Recognition of 5-carboxymethyl-2-hydroxymuconate isomerase by an antibody Fv

The target was a 5-carboxymethyl-2-hydroxymuconate isomerase from Alphaproteobacteria, possibly one domain of the full protein. The site was a largely helical surface with short adjoining loops.

Target sequence: MPNVTIYAPESLLAQPDETYETFLGTCNALCVDLIRAEPDKVHVIFVATGRHAIGRPGYIEVKLRAGGHRTRELMGEFMDKLDAAFRTAFGADVRIRCFAYEGEHIFARN

Starting Fv: VH: EVQLQQSGAELVKPGASVKLSCTSSGFNSIFYVMQWVKQRPEEGLEWIGRILARSRKIKYDPKFQGKATITVDTSSNTAYLQLNSLTSEDTALYYCTRIILDYPQLKDYWGQGTLVTVSA VL: DIQMTQSPASLSASVGETVTITCRASGNVGRYLSWFQQKQGKSPQLLVYSRSNLADGVPSRFSGSGSGTQYSLKINSLQPEDFGTYYCQHTLGSTWTFGGGTKLEIK

This is the structural model for those sequences.
């Protein structure tokens, strides 16, 4: 963790490689530098959604380990920056949800 | 602070090759796009090409296919532009440039330019 | 390849005036349109990216707009430091083309 999953329609995901490199770089920096994740624990993936939906075109779900440094204020900044990065990269509105879990409730296999 | 430092001016003869360098400092990421831009004296900007540092994917303007070769060495944070079979048309200032997203806005960084003079 | 036609090629204006510079693309470039400023003897600087977003440190008197094949850079209330050459660039497709430039001179 963090695990960052970006859901968006295929048409919205049809962006140049350069857009993805810039966006992935921003996601990586937000995870490593702002919320202090270990670099090799950062995962960012895209999932194409169907044509029919209710709500904003994009949805970002972040699952992460809870920690004292990951305060409400810091996570607010994280979400604001991630929102801005998505709008720059994909030109659309996005919904963001971050779910923080206590370590004893995370079962992981690498 | 982020800086792009380019190699020094080159005075070369027609038919030769030259390899220009662009070293980034104050930046520790391989998630970047590096562009090379040509500007002849008193003329506009010409896009040569760009490379994605992480994946090494390259695009060139068709006018520079075979003329230019773009590479990166991510361990030294250095990008390179090689120019082959030089002619007087290659006399120009050559810039490297990259963009970094720093919330809430993007910022670009440009090298100082490298002057290449091709003289018989 | 999408070509960019930038106009005017040169423009004279006074401090305090509002000016508009245009780029016309041979095809729809969408939001993949940027504007740069180059002062004499200096490297270019990004002003606007993604059609209308101001780059870091750029004053709010600059604004970008457009859609389809026509794009504009507007400079409100010109300041002495705004004189120089302006370029558009699209970054859609296999070639990233600059416009021919607009030289903005003091009247």

Binding was never measured; all structures and effects described here were computed. Each step was compared with the baseline, the best design up to that point. Numbering is sequential along each chain, and residues not marked heavy-chain or light-chain belong to the target.

1. Heavy-chain p.Arg54Gln replaced a CDR-H2 arginine that formed a salt bridge with target Glu21. The swap was predicted to weaken binding and was dropped. The glutamine reached Glu21 only through a backbone hydrogen bond, and light-chain Arg31 lost contact with Phe90. Removing a positive charge beside a carboxylate was a plausible cause.

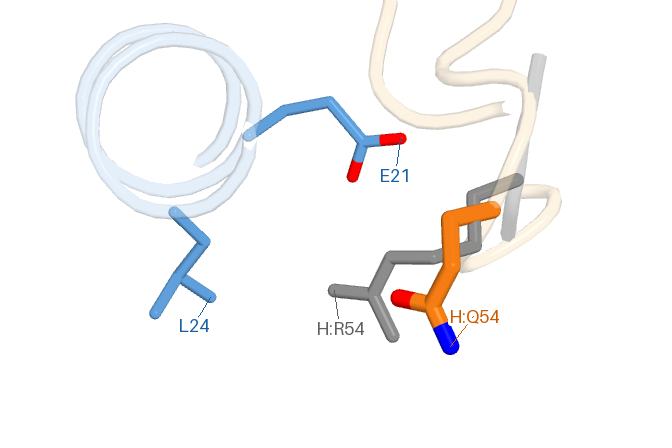
Heavy-chain p.Arg54Gln near Glu21 and Leu24, with the old side chain gray, the new one orange and target residues blue. Only one of the repeated predictions is pictured each time, with dashes for its possible hydrogen bonds; the discussion ignores those that don't recur across predictions.

2. Heavy-chain p.Leu52Arg and p.Leu101Tyr were made together. The first leucine had rested against target Asp17, Glu18 and Glu21, the second against Thr26 and Ala85. Predicted affinity fell sharply, and the baseline stood. The complex could not be modelled reliably. Either larger side chain might have crowded the interface.

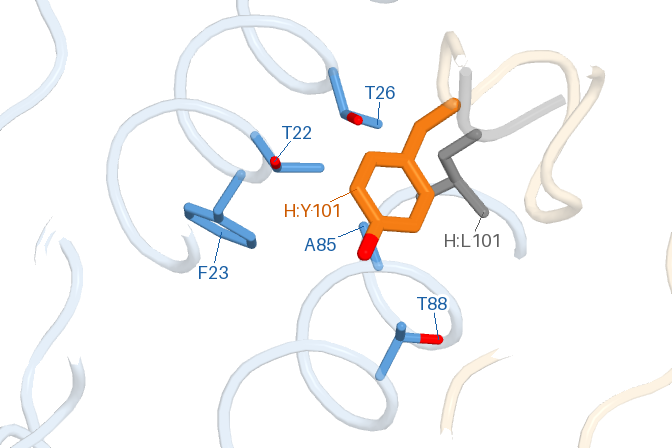
Heavy-chain p.Leu101Tyr with target Thr22, Phe23, Thr26, Ala85 and Thr88.

3. Heavy-chain p.Pro104Asp changed a CDR-H3 proline that had no consistent target contact. The predicted effect was strongly positive, and the variant became the baseline. The aspartate formed a backbone hydrogen bond with Thr88. Heavy-chain residues 53 to 55 gained hydrogen bonds to Glu21, although heavy-chain Arg54 lost its salt bridge. Proline restricts a loop and lacks an amide hydrogen, so its removal may have mattered more than the added charge.

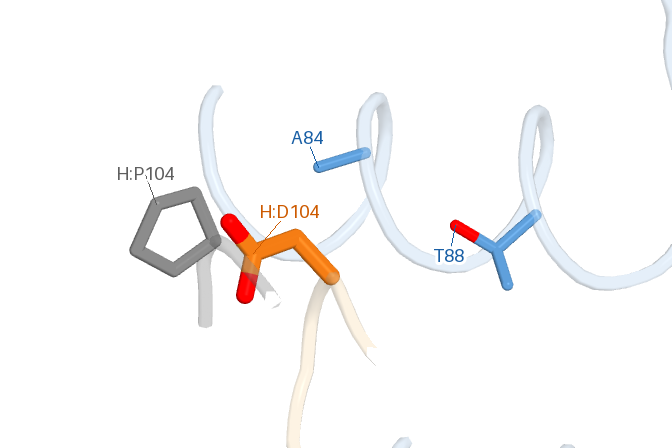
Heavy-chain p.Pro104Asp with target Ala84 and Thr88.

4. Heavy-chain p.Lys57Tyr removed a CDR-H2 lysine that lay against target Asp17 and paired with its charge. This was predicted to be very harmful and was discarded. The tyrosine only grazed Asp17, heavy-chain Arg50 switched its salt bridge from Glu18 to Asp17, and heavy-chain Leu52 left Glu18. A bulky, neutral ring seemed a poor match for this acidic patch.

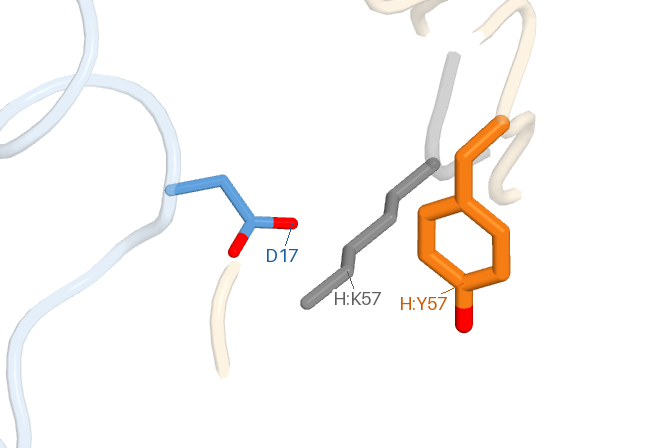
Heavy-chain p.Lys57Tyr near target Asp17, with the old binder laid onto the new pose.

5. Heavy-chain p.Leu101Asn was paired with light-chain p.Ser94Asn. The leucine had packed against target Thr22, Phe23, Thr26, Ala85 and Thr88, whereas the CDR-L3 serine had no stable partner. Predicted affinity hardly moved, and neither swap was kept. Heavy-chain Asn101 gave up Phe23 but hydrogen-bonded to the Ala85 backbone, perhaps an even trade. Light-chain Asn94 found no lasting contact.

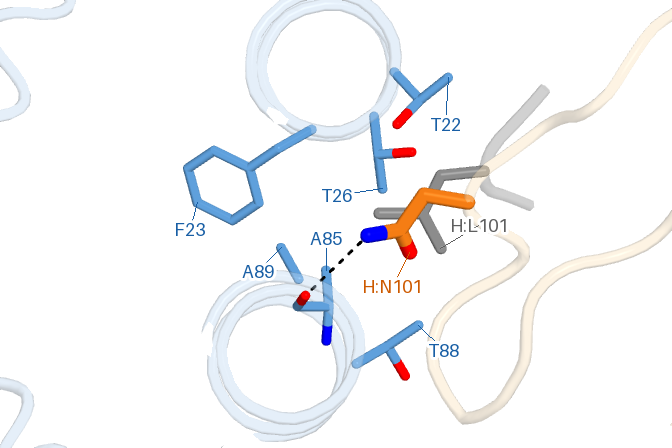
Heavy-chain p.Leu101Asn with target Thr22, Phe23, Thr26, Ala85, Thr88 and Ala89.

6. Heavy-chain p.Tyr32Arg accompanied light-chain p.Arg31Gly. The CDR-H1 tyrosine had merely brushed target Glu21, while the CDR-L1 arginine had hydrogen-bonded to Gln15 and the backbone of Thr88 and Ala89. The pair was predicted to impair binding severely and was rejected. No dependable binding geometry emerged. Glycine could not supply the arginine's side-chain bonds, a likely cost, though the heavy-chain swap may have contributed.

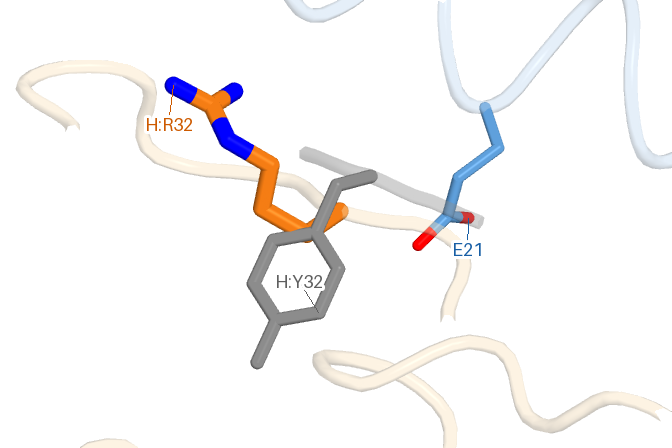
Heavy-chain p.Tyr32Arg near target Glu21, with the variant laid onto the earlier design's pose.

7. Heavy-chain p.Asp102Gln altered a CDR-H3 residue in marginal contact with target Thr26. The swap was predicted to be harmless but offered no gain, so the baseline remained. The glutamine was equally peripheral, suggesting that charge mattered little here.

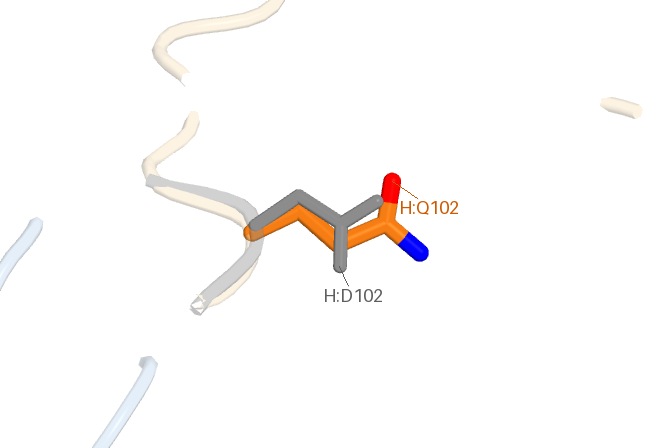
Heavy-chain p.Asp102Gln, with no target residue close enough to be drawn.

8. Heavy-chain p.Leu101Asn returned, now with light-chain p.Thr91Leu. The heavy-chain leucine had lain between the helices bearing target Thr22 and Ala85; the CDR-L3 threonine had no regular contact. The combination was predicted to strengthen binding, and both swaps were carried forward. Heavy-chain Asn101 again bonded to the Ala85 backbone, and light-chain Leu91 packed against Pro16. Heavy-chain Arg50 and Arg54 gained salt bridges to Asp17 and Glu21, respectively. Comparison with step 5 pointed to the nonpolar contact with the proline ring, although that swap was never tested alone.

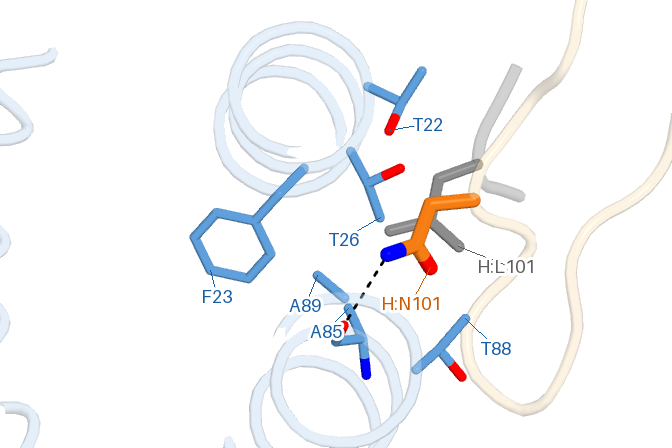
Heavy-chain p.Leu101Asn with target Thr22, Phe23, Thr26, Ala85, Thr88 and Ala89.

9. Heavy-chain p.Asn101Leu was combined with light-chain p.Tyr32Leu. The asparagine had bonded to the target's Ala85 backbone, and the CDR-L1 tyrosine had hydrogen-bonded to Gln15 and leaned on both Gln15 and Pro16. Predicted affinity fell, and both swaps were set aside. Heavy-chain Leu101 regained Phe23 but lost the Ala85 bond, while light-chain Leu32 held only Pro16. Since exchanging leucine for asparagine had seemed neutral in step 5, the missing tyrosine was the likelier cause.

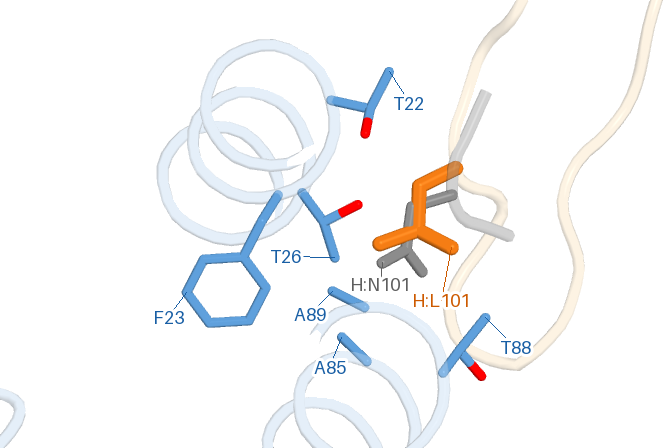
Heavy-chain p.Asn101Leu with target Thr22, Phe23, Thr26, Ala85, Thr88 and Ala89.

10. Heavy-chain p.Leu52Asn replaced a leucine that by then only skimmed target Asp17 and Glu21. The predicted effect was negligible, and the leucine stayed. The asparagine hydrogen-bonded to Glu21, and heavy-chain Arg50 formed a salt bridge there, but heavy-chain Phe31 slipped off Leu24 and Gly25. Polar gains may have offset lost packing.

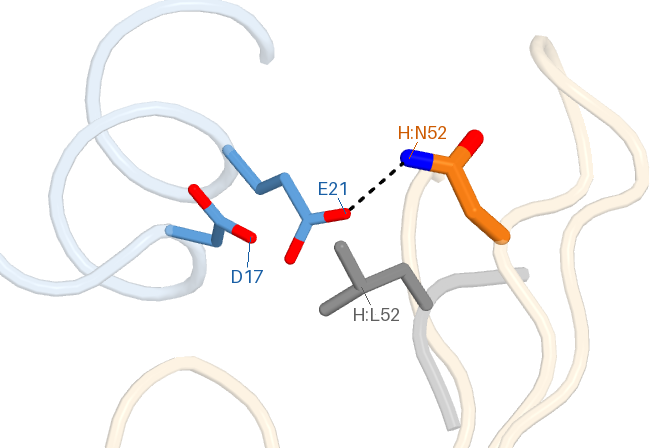
Heavy-chain p.Leu52Asn with target Asp17 and Glu21.

11. Heavy-chain p.Tyr32His and light-chain p.Leu91Tyr changed a residue on the fringe of target Glu21 and one seated on Pro16, respectively. Together they were predicted to be harmful and were not retained. The histidine remained peripheral, light-chain Tyr91 made no persistent contact, and heavy-chain Arg50 lost its bridge to Asp17. The aromatic ring probably fitted less well than leucine beside Pro16.

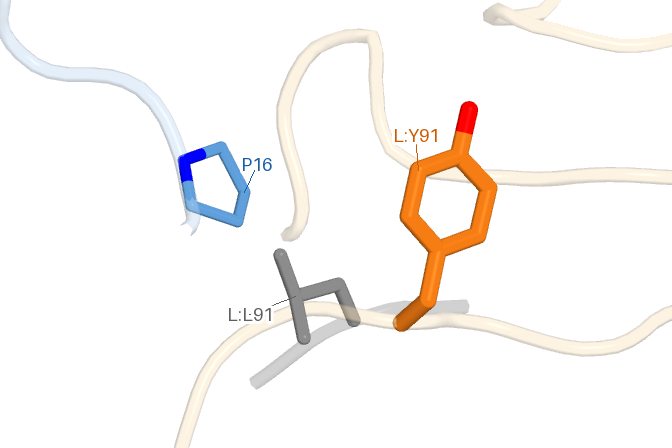
Light-chain p.Leu91Tyr near target Pro16.

12. Heavy-chain p.Arg54Ser came with heavy-chain p.Ile99Leu. The arginine had packed against target Glu21 and formed a salt bridge with it; the CDR-H3 isoleucine had scarcely reached Thr22. The predicted effect was negative, leaving the baseline in place. Serine hydrogen-bonded to Glu21, and the new leucine stayed marginal. As in step 1, a neutral residue appeared unable to replace arginine, though here the second swap could have shared the cost.

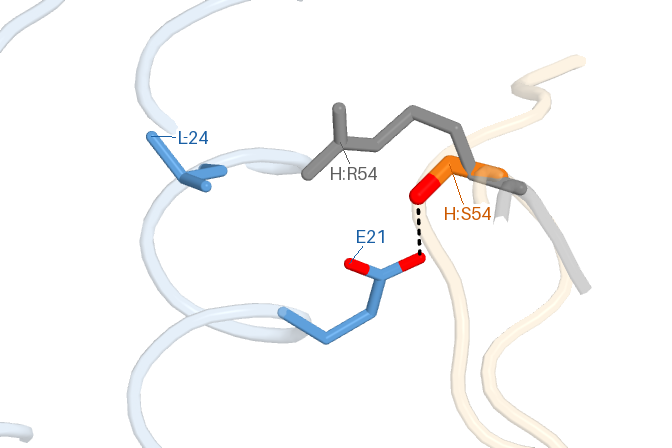
Heavy-chain p.Arg54Ser with target Glu21 and Leu24.

13. Heavy-chain p.Ile99Val was joined by light-chain p.Leu91Ile. The isoleucine had only grazed target Thr22, and the leucine had covered Pro16. The swaps were predicted to weaken binding and were abandoned. Valine changed little in contact, but light-chain Ile91 no longer held Pro16. The bridge from heavy-chain Arg50 to Asp17 and a hydrogen bond from light-chain Trp96 to Glu18 also disappeared. Isoleucine branches nearer the backbone than leucine, so shape seemed to count as well as hydrophobicity.

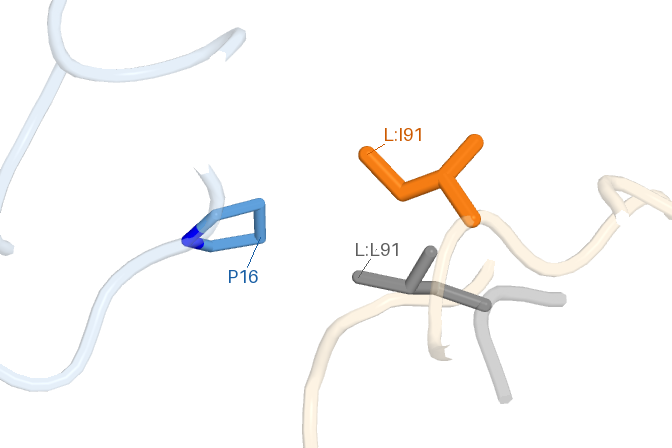
Light-chain p.Leu91Ile near target Pro16.

14. Heavy-chain p.Val33Ala was tried with light-chain p.Ser94Asn. The CDR-H1 valine had pressed against target Glu18 and Glu21, and the serine still lacked a steady partner. This pair was predicted to improve binding and became the baseline. Alanine barely reached Glu18, which gained a hydrogen bond from heavy-chain Gln35 and lost its salt bridge to heavy-chain Arg50. Unlike in step 5, light-chain Asn94 packed against Pro16 and Asp17 and bonded to the Asp17 backbone. The smaller alanine may have let this region settle closer, but the two contributions could not be separated.

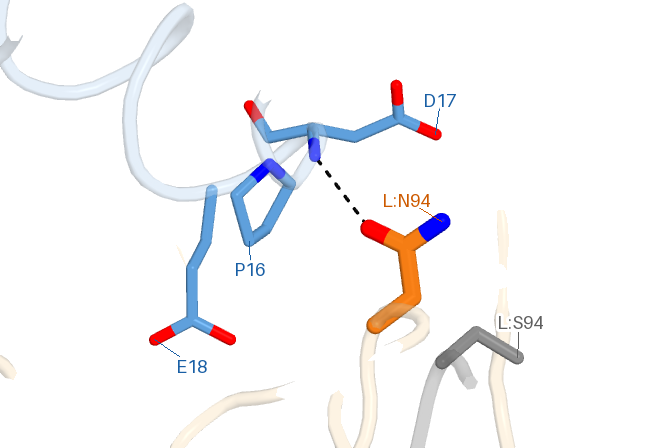
Light-chain p.Ser94Asn with target Pro16, Asp17 and Glu18.

15. Heavy-chain p.Phe31Gln and p.Leu106Phe replaced a CDR-H1 ring lying across target Leu24, Gly25 and Asn28 and a CDR-H3 leucine against Thr88. Predicted affinity fell steeply, and neither was adopted. The glutamine kept only Gly25, while the new phenylalanine touched Thr22 and Thr88. Heavy-chain Arg54 lost its Glu21 bridge, and light-chain Leu91 left Pro16. Losing a flat ring over the helix, adding bulk in CDR-H3, or both could have unsettled the interface.

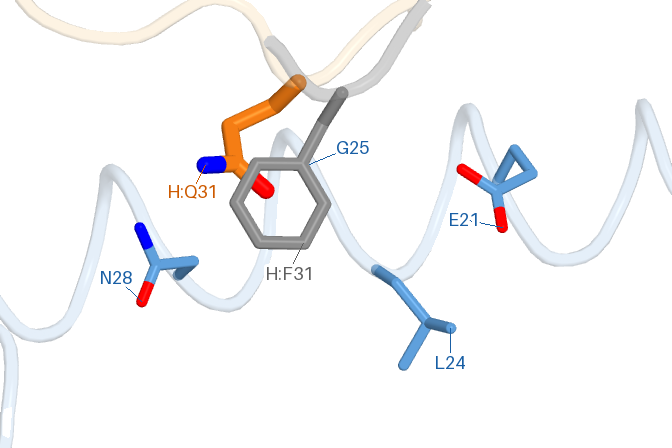
Heavy-chain p.Phe31Gln with target Glu21, Leu24, Gly25 and Asn28.

The best design came from step 14. It carried heavy-chain p.Val33Ala, p.Leu101Asn and p.Pro104Asp with light-chain p.Thr91Leu and p.Ser94Asn. Its interface was modelled with confidence, and it was predicted to bind far better than the starting Fv.

Final Fv: VH: EVQLQQSGAELVKPGASVKLSCTSSGFNSIFYAMQWVKQRPEEGLEWIGRILARSRKIKYDPKFQGKATITVDTSSNTAYLQLNSLTSEDTALYYCTRIINDYDQLKDYWGQGTLVTVSA VL: DIQMTQSPASLSASVGETVTITCRASGNVGRYLSWFQQKQGKSPQLLVYSRSNLADGVPSRFSGSGSGTQYSLKINSLQPEDFGTYYCQHLLGNTWTFGGGTKLEIK

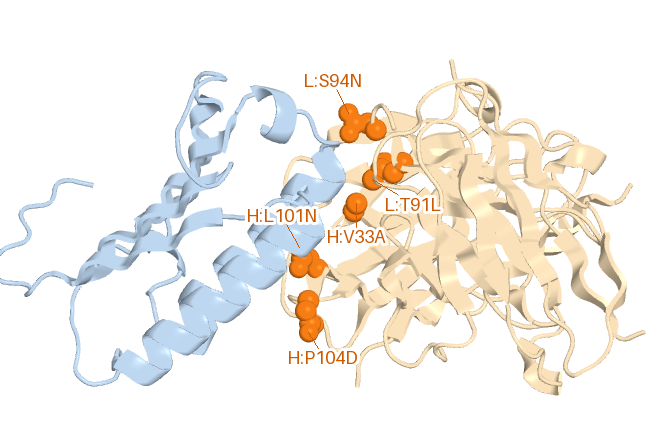
The final complex, with the target pale blue, the binder pale orange and side chains that differ from the start as orange spheres.

Around target Gln15 to Asp17, the predictions favored a light-chain cluster: tyrosine at 32 for hydrogen bonding and packing, leucine at 91 against Pro16, and asparagine at 94, together with a small heavy-chain residue at 33. Facing the acidic stretch, they favored heavy-chain Arg54 and Lys57, with heavy-chain Gln35 and light-chain Trp96 donating hydrogen bonds to Glu18. Heavy-chain Phe31 covered Leu24, Gly25 and Asn28, and light-chain Arg31 reached Ala89 and Phe90. In heavy-chain CDR-H3, aspartate was preferred to proline at 104, while Asn101, Tyr103 and Leu106 met the helices around Thr26 and Thr88.

The predictions disfavored the neutral replacements tried at heavy-chain 54 and 57. On evidence from paired swaps only, they also argued against bulkier residues at heavy-chain 52, 101 and 106, tyrosine or isoleucine at light-chain 91, and giving up heavy-chain Phe31 or light-chain Arg31 and Tyr32.